A glutamate stands on a strand beside an isoleucine, near a phenylalanine and a set of largely hydrophobic loops. This is the site that a nanobody addresses on the target, a cytochrome oxidase subunit II copper A binding domain-containing protein from unclassified Planctomycetaceae. The structures and effects described here come from a structural model, so they are plausible predictions that no measurement has checked.

The target sequence is: MKTRKQYFSFNCRLTIVAVFLFVGCTSEPVAPIHQVKIEMIGNDFKWNSRYAGRDGEFNTEDDRLAKQVLHVPLEADIEIVLKSRDYLYTLELPFADKEEIAVPDLAFSLQFKADRLGSFKMPGSQMCGYTHPDLIGTLIIESQEEFSRWLDRNRNGDVAD

The starting nanobody is: EVQLQASGGGLVQAGGSLRLSCAASGSIRNIFVSAWYRQSPGKERELVAKSFRDRITYADSVKGRFTISNDAAKNTVDLQMNSLKPEDTAVYYCNAIILPGGSSKGPHKIVWGQGTQVTVSS

Modelled complex:
């Protein structure tokens, strides 16, 4: 029987109760994230990405930054908004049998469900097959707990490793 | 230079059908992406349907009711709209991304047609 796990942020502290002594790390429940919106911008043969905040809007204070490696939580509905500052780029997502184009001054989206754990390629290219290593993306679908930890490490605009 | 002209709008009762056409002044073979957008009063323009290579995307609100297609004989990009609802009332715009000379490596152009009004009565 499949059991639904609560997602937790770890805070360790010593807790002493009057009747008995124990040392433990408390895991506070973290609300699961079921929707993720990412903006992926092609520029100079590279992807630069940012995650929308809770309201679905992009702003500099809550945005998590990434390059071509995207982390998303299992069971989330994912939207990747593709944009470009210079050329036409494509991004493939074989995981979901999808492909989309990044075009200057327009925005098109890839939408899919993150329905299994793993690391999946997102091949990207400048149109007509010209490729660079920085256009080859990776989609990491991980547990809600791992994703929450990834978000915590990337607070305040630091680029994810 | 490619120009786009949308036509086929009009007044129709709920449940009816319309076919919009977007005529191109140049060959539609140079169109890399074709799309239909719509805008209702007081709302942002929204993507209704898009064709890119062999992939077609629809807004959720029209999926199963609308069909985008190219008609090379008429040199048009068409939107067949079935089972129309009052909520489909809007000005419809066609849009294309043109690659002059058929190459995706050259400078591209984004072209918009004039709007055509679709009104769906209850």
């Amino acid at each position: 029987m499949k059991t639904r796990k609560q997602y937790f942020s770890f805070n360790c502290r010593l807790t002493i109760v009057a009747v008995f002594l124990f040392v433990g790390c408390t895991s506070e429940p973290v609300a699961p994230i079921h929707q993720v919106k990412i903006e992926m911008i092609g520029n100079d043969f590279k992807w630069n990405s940012r995650y929308a905040g809770r309201d679905g809007e992009f702003n500099t204070e809550d945005d998590r930054l990434a390059k071509q490696v995207l982390h998303v939580p299992l069971e989330a509905d994912i939207e990747i908004v593709l944009k470009s500052r210079d050329y036409l780029y494509t991004l493939e997502l074989p995981f979901a049998d999808k492909e989309e184009i990044a075009v200057p001054d327009l925005a098109f989206s890839l939408q899919f469900k993150a329905d299994r754990l793993g690391s999946f390629k997102m091949p990207g290219s400048q149109m007509c097959g010209y490729t660079h290593p920085d256009l080859i993306g990776t989609l990491i679908i991980e547990s809600q707990e791992e994703f929450s930890r990834w978000l915590d490490r990337n607070r305040n605009g630091d680029v994810a490793d | 230079e490619v120009q786009l002209q949308a036509s086929g709008g009009g007044l129709v009762q709920a449940g009816g059908s319309l076919r919009l056409s977007c005529a191109a002044s140049g060959s539609i073979r140079n169109i890399f992406v074709s799309a239909w957008y719509r805008q209702s009063p007081g709302k942002e323009r929204e993507l209704v349907a898009k064709s890119f290579r062999d992939r077609i995307t629809y807004a959720d609100s029209v999926k199963g009711r609308f069909t985008i297609s190219n008609d090379a004989a008429k040199n048009t990009v068409d939107l067949q709209m079935n089972s129309l609802k009052p909520e489909d009332t809007a000005v419809y715009y066609c849009n294309a991304i043109i690659l002059p000379g058929g190459s995706s490596k050259g400078p591209h152009k984004i072209v918009w047609g004039q709007g055509t009004q679709v009104t769906v009565s209850s």

Numbering runs sequentially along each chain, not by an antibody scheme. That glutamate is the target's Glu100. The binder's CDR2 lies along the strand from Asp97 to Ile101, CDR1 covers Leu88, Ile101 and Met127, and CDR3 reaches loop residues including Val103, Leu106 and Cys128. Each step makes one mutation in the parent, the best binder so far.

What is the predicted impact of S103G on binding strength? It is essentially unaffected. The binder's Ser103, in CDR3, has no lasting contact with the target, and neither does glycine. The parent stays.

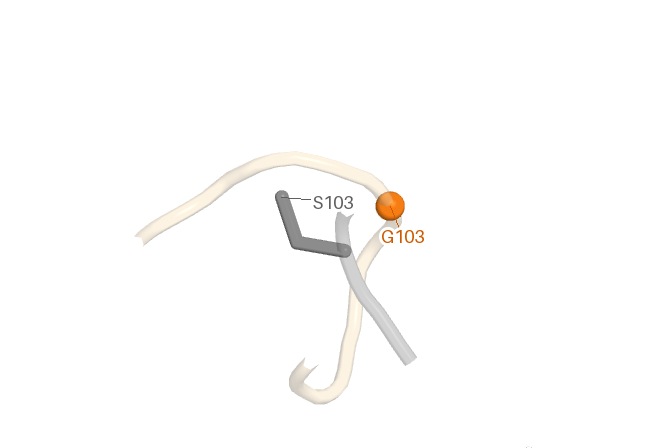
S103G, with no target residue near enough to draw; close-ups show the old side chain in gray, the new in orange and target residues in blue. Dashes in these pictures mark polar contacts in a single prediction; the discussion ignores those that don't recur across predictions.

If K50R is made, would you expect a stronger or weaker binder? Weaker, by prediction, so it is dropped. In CDR2, arginine keeps the lysine's salt bridge to the target's Glu100 and its packing against Phe108. However, the binder's Phe32 and Val33 lose the target's Ile101, and its Ile97 loses Leu106. The larger side chain may hold neighbouring surfaces apart.

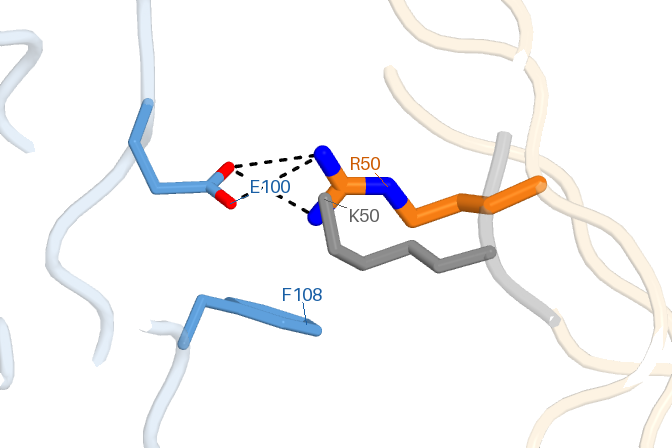
K50R with target Glu100 and Phe108.

Is predicted binding lower or higher after I110L? Neither; it is much the same. Either isomer at this CDR3 position rests against the target's Leu106, although with leucine the binder's Ile97 loses that residue. The parent is unchanged.

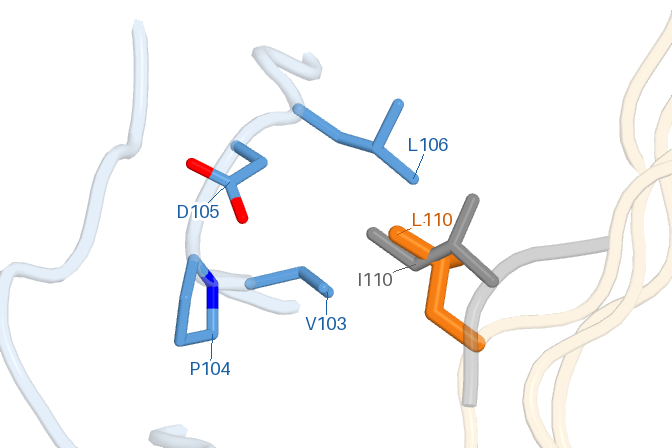
I110L with target Val103, Pro104, Asp105 and Leu106.

Is the K50H variant predicted to be a poorer binder than the parent? No, a better one, and it becomes the parent. Histidine trades the salt bridge with the target's Glu100 for a hydrogen bond and lies against both Glu100 and Phe108. The binder's Trp112 picks up the target's Leu106, while its Arg55 loses Glu99. A compact polar ring seems to suit this spot better than a long, charged chain.

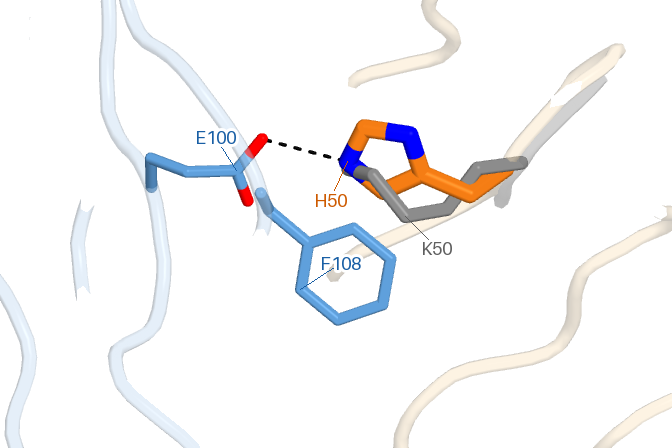
K50H with target Glu100 and Phe108.

Does I97F cost anything in predicted binding? Yes, a great deal, and it is discarded. The binder's Ile97, in CDR3, sits against the target's Val103 and Leu106. With phenylalanine the model cannot place the binder reliably, so the new contacts are unknown. The ring is probably too large for the space.

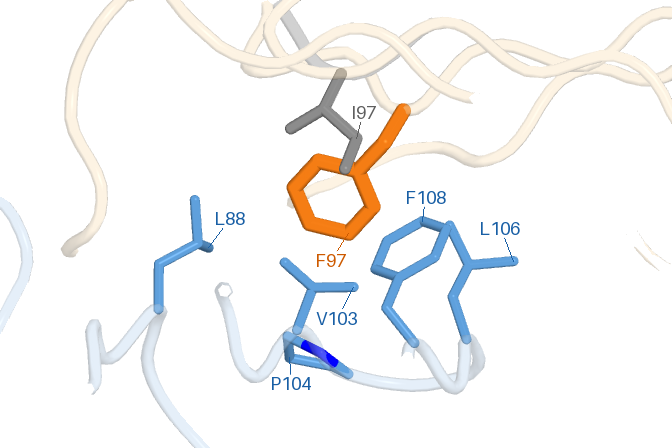
I97F with target Leu88, Val103, Pro104, Leu106 and Phe108.

What does I97V do to predicted affinity? It raises it, and the mutation is carried forward. Valine, one carbon smaller, keeps the target's Val103 but gives up Leu106, as does the binder's Trp112. Lost contacts cannot explain a gain, but together with the phenylalanine result this suggests that space here is tight.

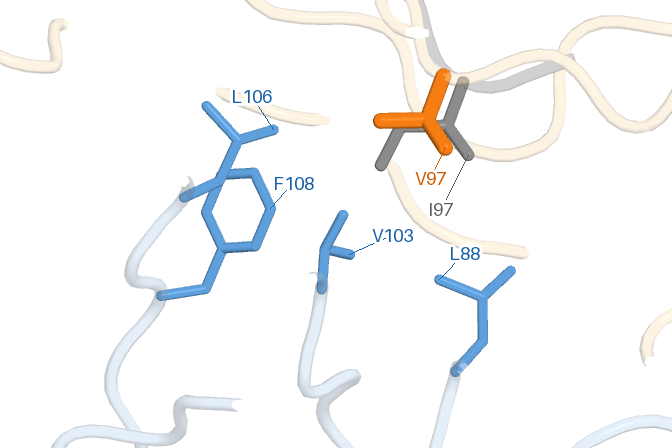
I97V with target Leu88, Val103, Leu106 and Phe108.

What is the predicted impact of S103G on this newer parent? Binding strength is again unaffected. Neither serine nor glycine holds on to the target. The binder's Arg55 regains some contact with the target's Glu99, to no evident benefit, and serine stays.

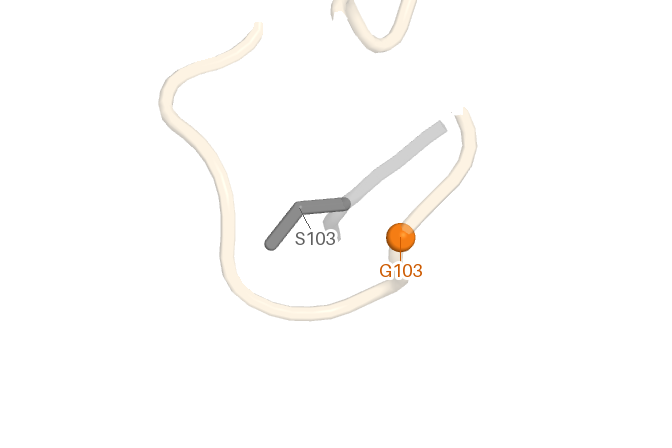
S103G, with no target residue close enough to show.

If S104G is made, would you expect a stronger or weaker binder? Neither; the prediction is comparable, and the parent stands. Ser104 in CDR3 hydrogen-bonds through its backbone to the target's Gln126, and also bonds to the backbone of Met127 and Cys128 while nestling against them. Glycine only grazes those last two, so the bonds apparently contribute little overall.

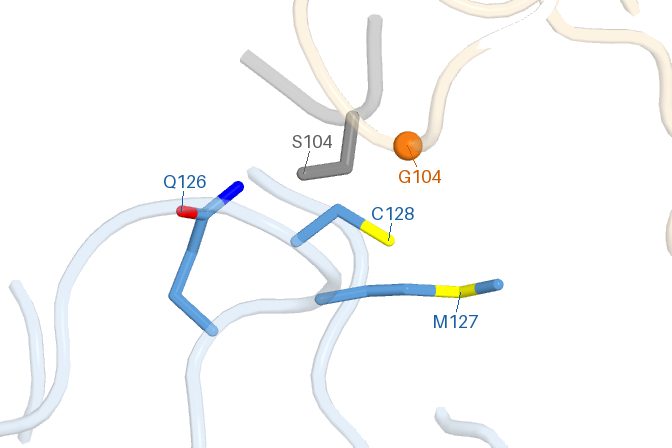
S104G with target Gln126, Met127 and Cys128.

Is predicted binding lower or higher after H50Y? Much lower, so histidine stays. Tyrosine still hydrogen-bonds to the target's Glu100 and lies against Glu100 and Phe108, so the contacts do not explain the drop. Size might, since tyrosine, like arginine, is bulkier than histidine.

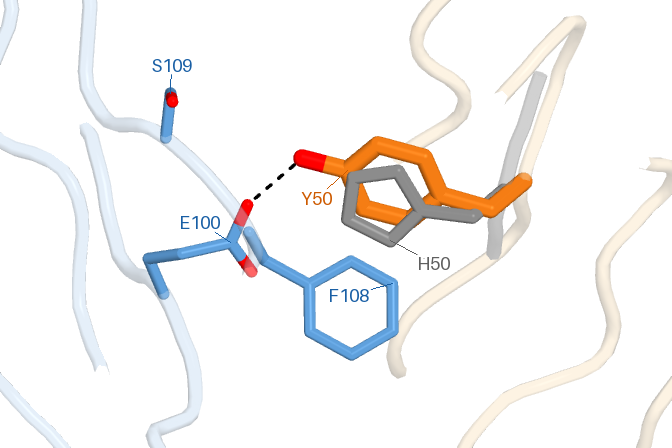
H50Y with target Glu100, Phe108 and Ser109.

Is the F32V variant predicted to be a poorer binder than the parent? No, it is better, and becomes the new parent. Phe32 in CDR1 touches the target's Ile101 and Met127, whereas valine touches only Met127. No new contact accounts for the gain, though the smaller side chain may let the binder settle more comfortably.

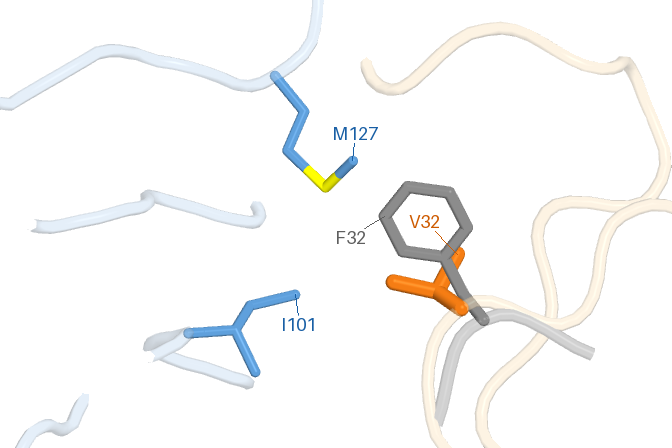
F32V with target Ile101 and Met127.

Does S104P cost anything in predicted binding? No, binding holds, and the parent is retained. In this parent, the binder's Ser104 merely brushes the target's Tyr87, Gln126, Met127 and Cys128. Proline settles against Cys128 without an advantage. That both flexible glycine and rigid proline are tolerated suggests little depends on this position.

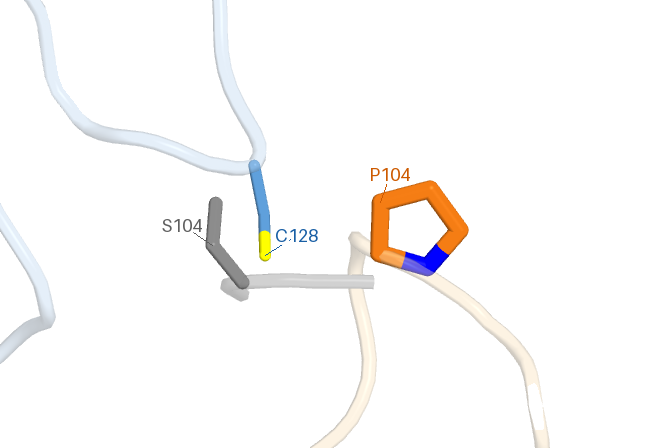
S104P with target Cys128, the old binder overlaid on the new pose.

What does H108F do to predicted affinity? Nothing meaningful, so it is not kept. Either ring at this CDR3 position lies against the target's Leu88 and Pro104, which suggests that shape matters more here than polarity. Elsewhere, the binder's Arg53 stops packing against the target's Glu99.

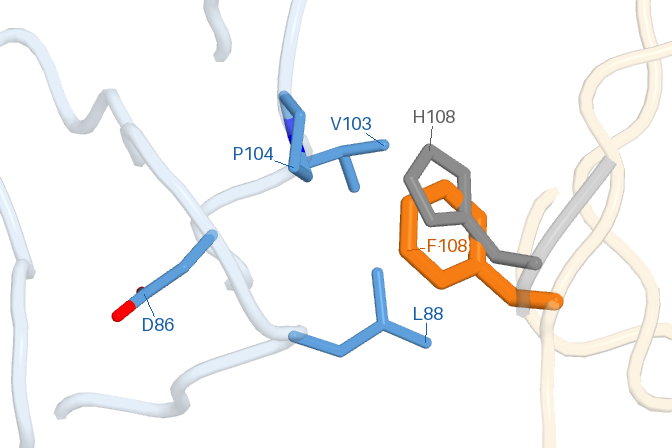
H108F with target Asp86, Leu88, Val103 and Pro104.

What is the predicted impact of F52V on binding strength? It falls sharply, and the mutation is rejected. The binder's Phe52, in CDR2, spreads across the target's Glu99, Glu100 and Ile101. With valine the model finds no dependable arrangement, plausibly because so small a side chain cannot cover this stretch of strand.

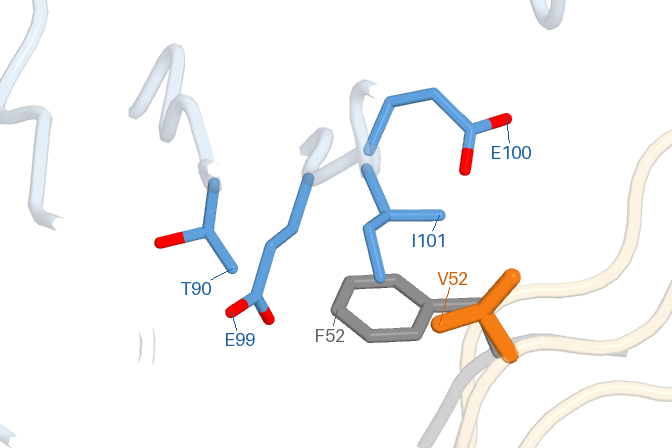
F52V with target Thr90, Glu99, Glu100 and Ile101, the variant overlaid on the earlier design's pose.

If R53H is made, would you expect a stronger or weaker binder? Neither; the two are predicted to be comparable, and arginine stays. Arg53 in CDR2 lies against the target's Glu99 and forms a salt bridge with it, while histidine offers a hydrogen bond. The binder's Leu99 gains the target's Met127, and its Asp54 is no longer close to the like-charged Glu99, but its Arg55 stops packing against Asp97. These changes may offset one another.

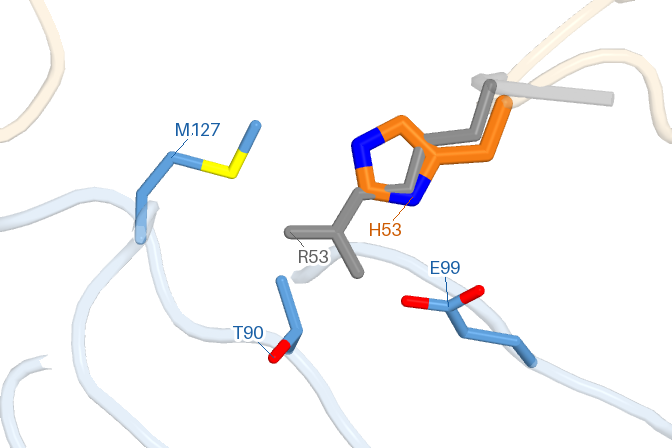
R53H with target Thr90, Glu99 and Met127.

Is predicted binding lower or higher after F52R? Far lower, so phenylalanine remains. Arginine forms a salt bridge with the target's Glu99 and touches Ile101 and Met127, but abandons Glu100. The binder's Val33, Arg53 and Arg55 also lose their packing against the target's Phe108, Glu99 and Asp97, respectively. An added charge pair seems a poor substitute for a flat ring over the strand.

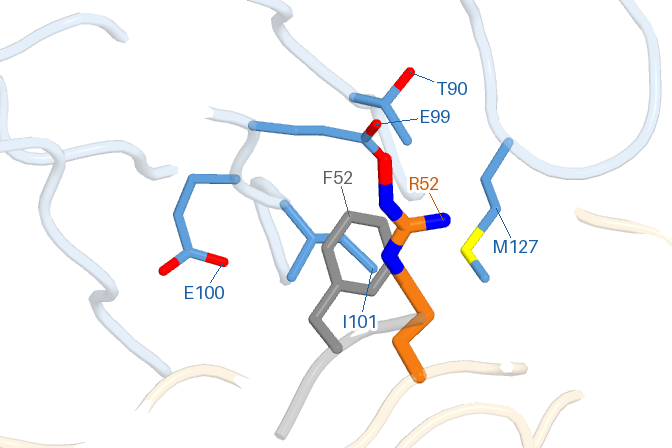
F52R with target Thr90, Glu99, Glu100, Ile101 and Met127.

Is the R53K variant predicted to be a poorer binder than the parent? No, an equivalent one, and the parent stays. Lysine preserves both the salt bridge and the packing with the target's Glu99. As with histidine, the binder's Asp54 leaves the vicinity of Glu99 and its Arg55 no longer rests against Asp97.

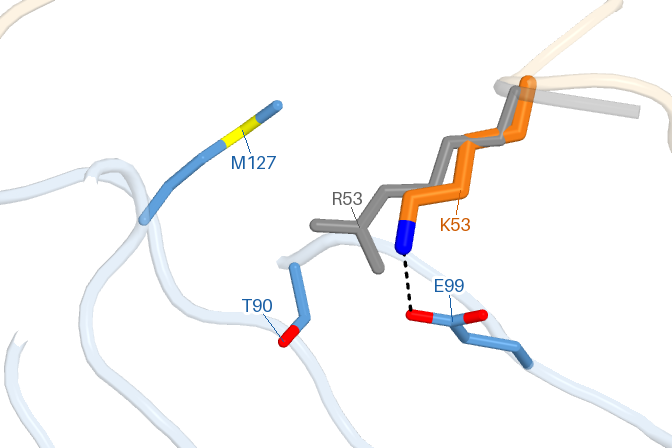
R53K with target Thr90, Glu99 and Met127.

The best design combines K50H, I97V and F32V. It has a confidently modelled interface and is predicted to bind far better than the start.

Its sequence is: EVQLQASGGGLVQAGGSLRLSCAASGSIRNIVVSAWYRQSPGKERELVAHSFRDRITYADSVKGRFTISNDAAKNTVDLQMNSLKPEDTAVYYCNAVILPGGSSKGPHKIVWGQGTQVTVSS

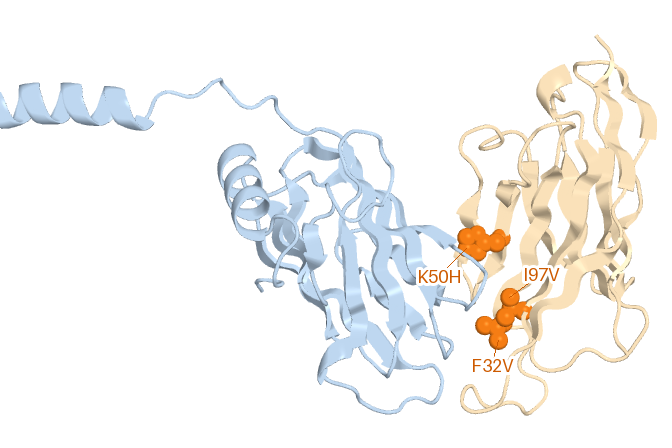
The final complex, with the target pale blue, the binder pale orange and side chains that differ from the start as orange spheres.

The predictions favor an interface built on CDR2, with phenylalanine at binder position 52 covering the target's Glu99 to Ile101 and a compact histidine at 50 meeting Glu100 and Phe108. Beside them, position 53 accepts arginine, lysine or histidine as a polar partner for Glu99. The binder's Arg55 pairs with the target's Asp97, though its importance is untested.

Against the target's Met127 and Val103, the predictions favor small hydrophobic side chains, with valine at binder positions 32 and 97. The rest of CDR3 looks more forgiving: 108 takes either ring tried, 110 takes either isomer, and 103 and 104 show no preference among the residues tried. They disfavor bulk at 50 and 97, and replacing the ring at 52 with something small or charged. On this target, a good fit appears to matter more than extra contacts or salt bridges.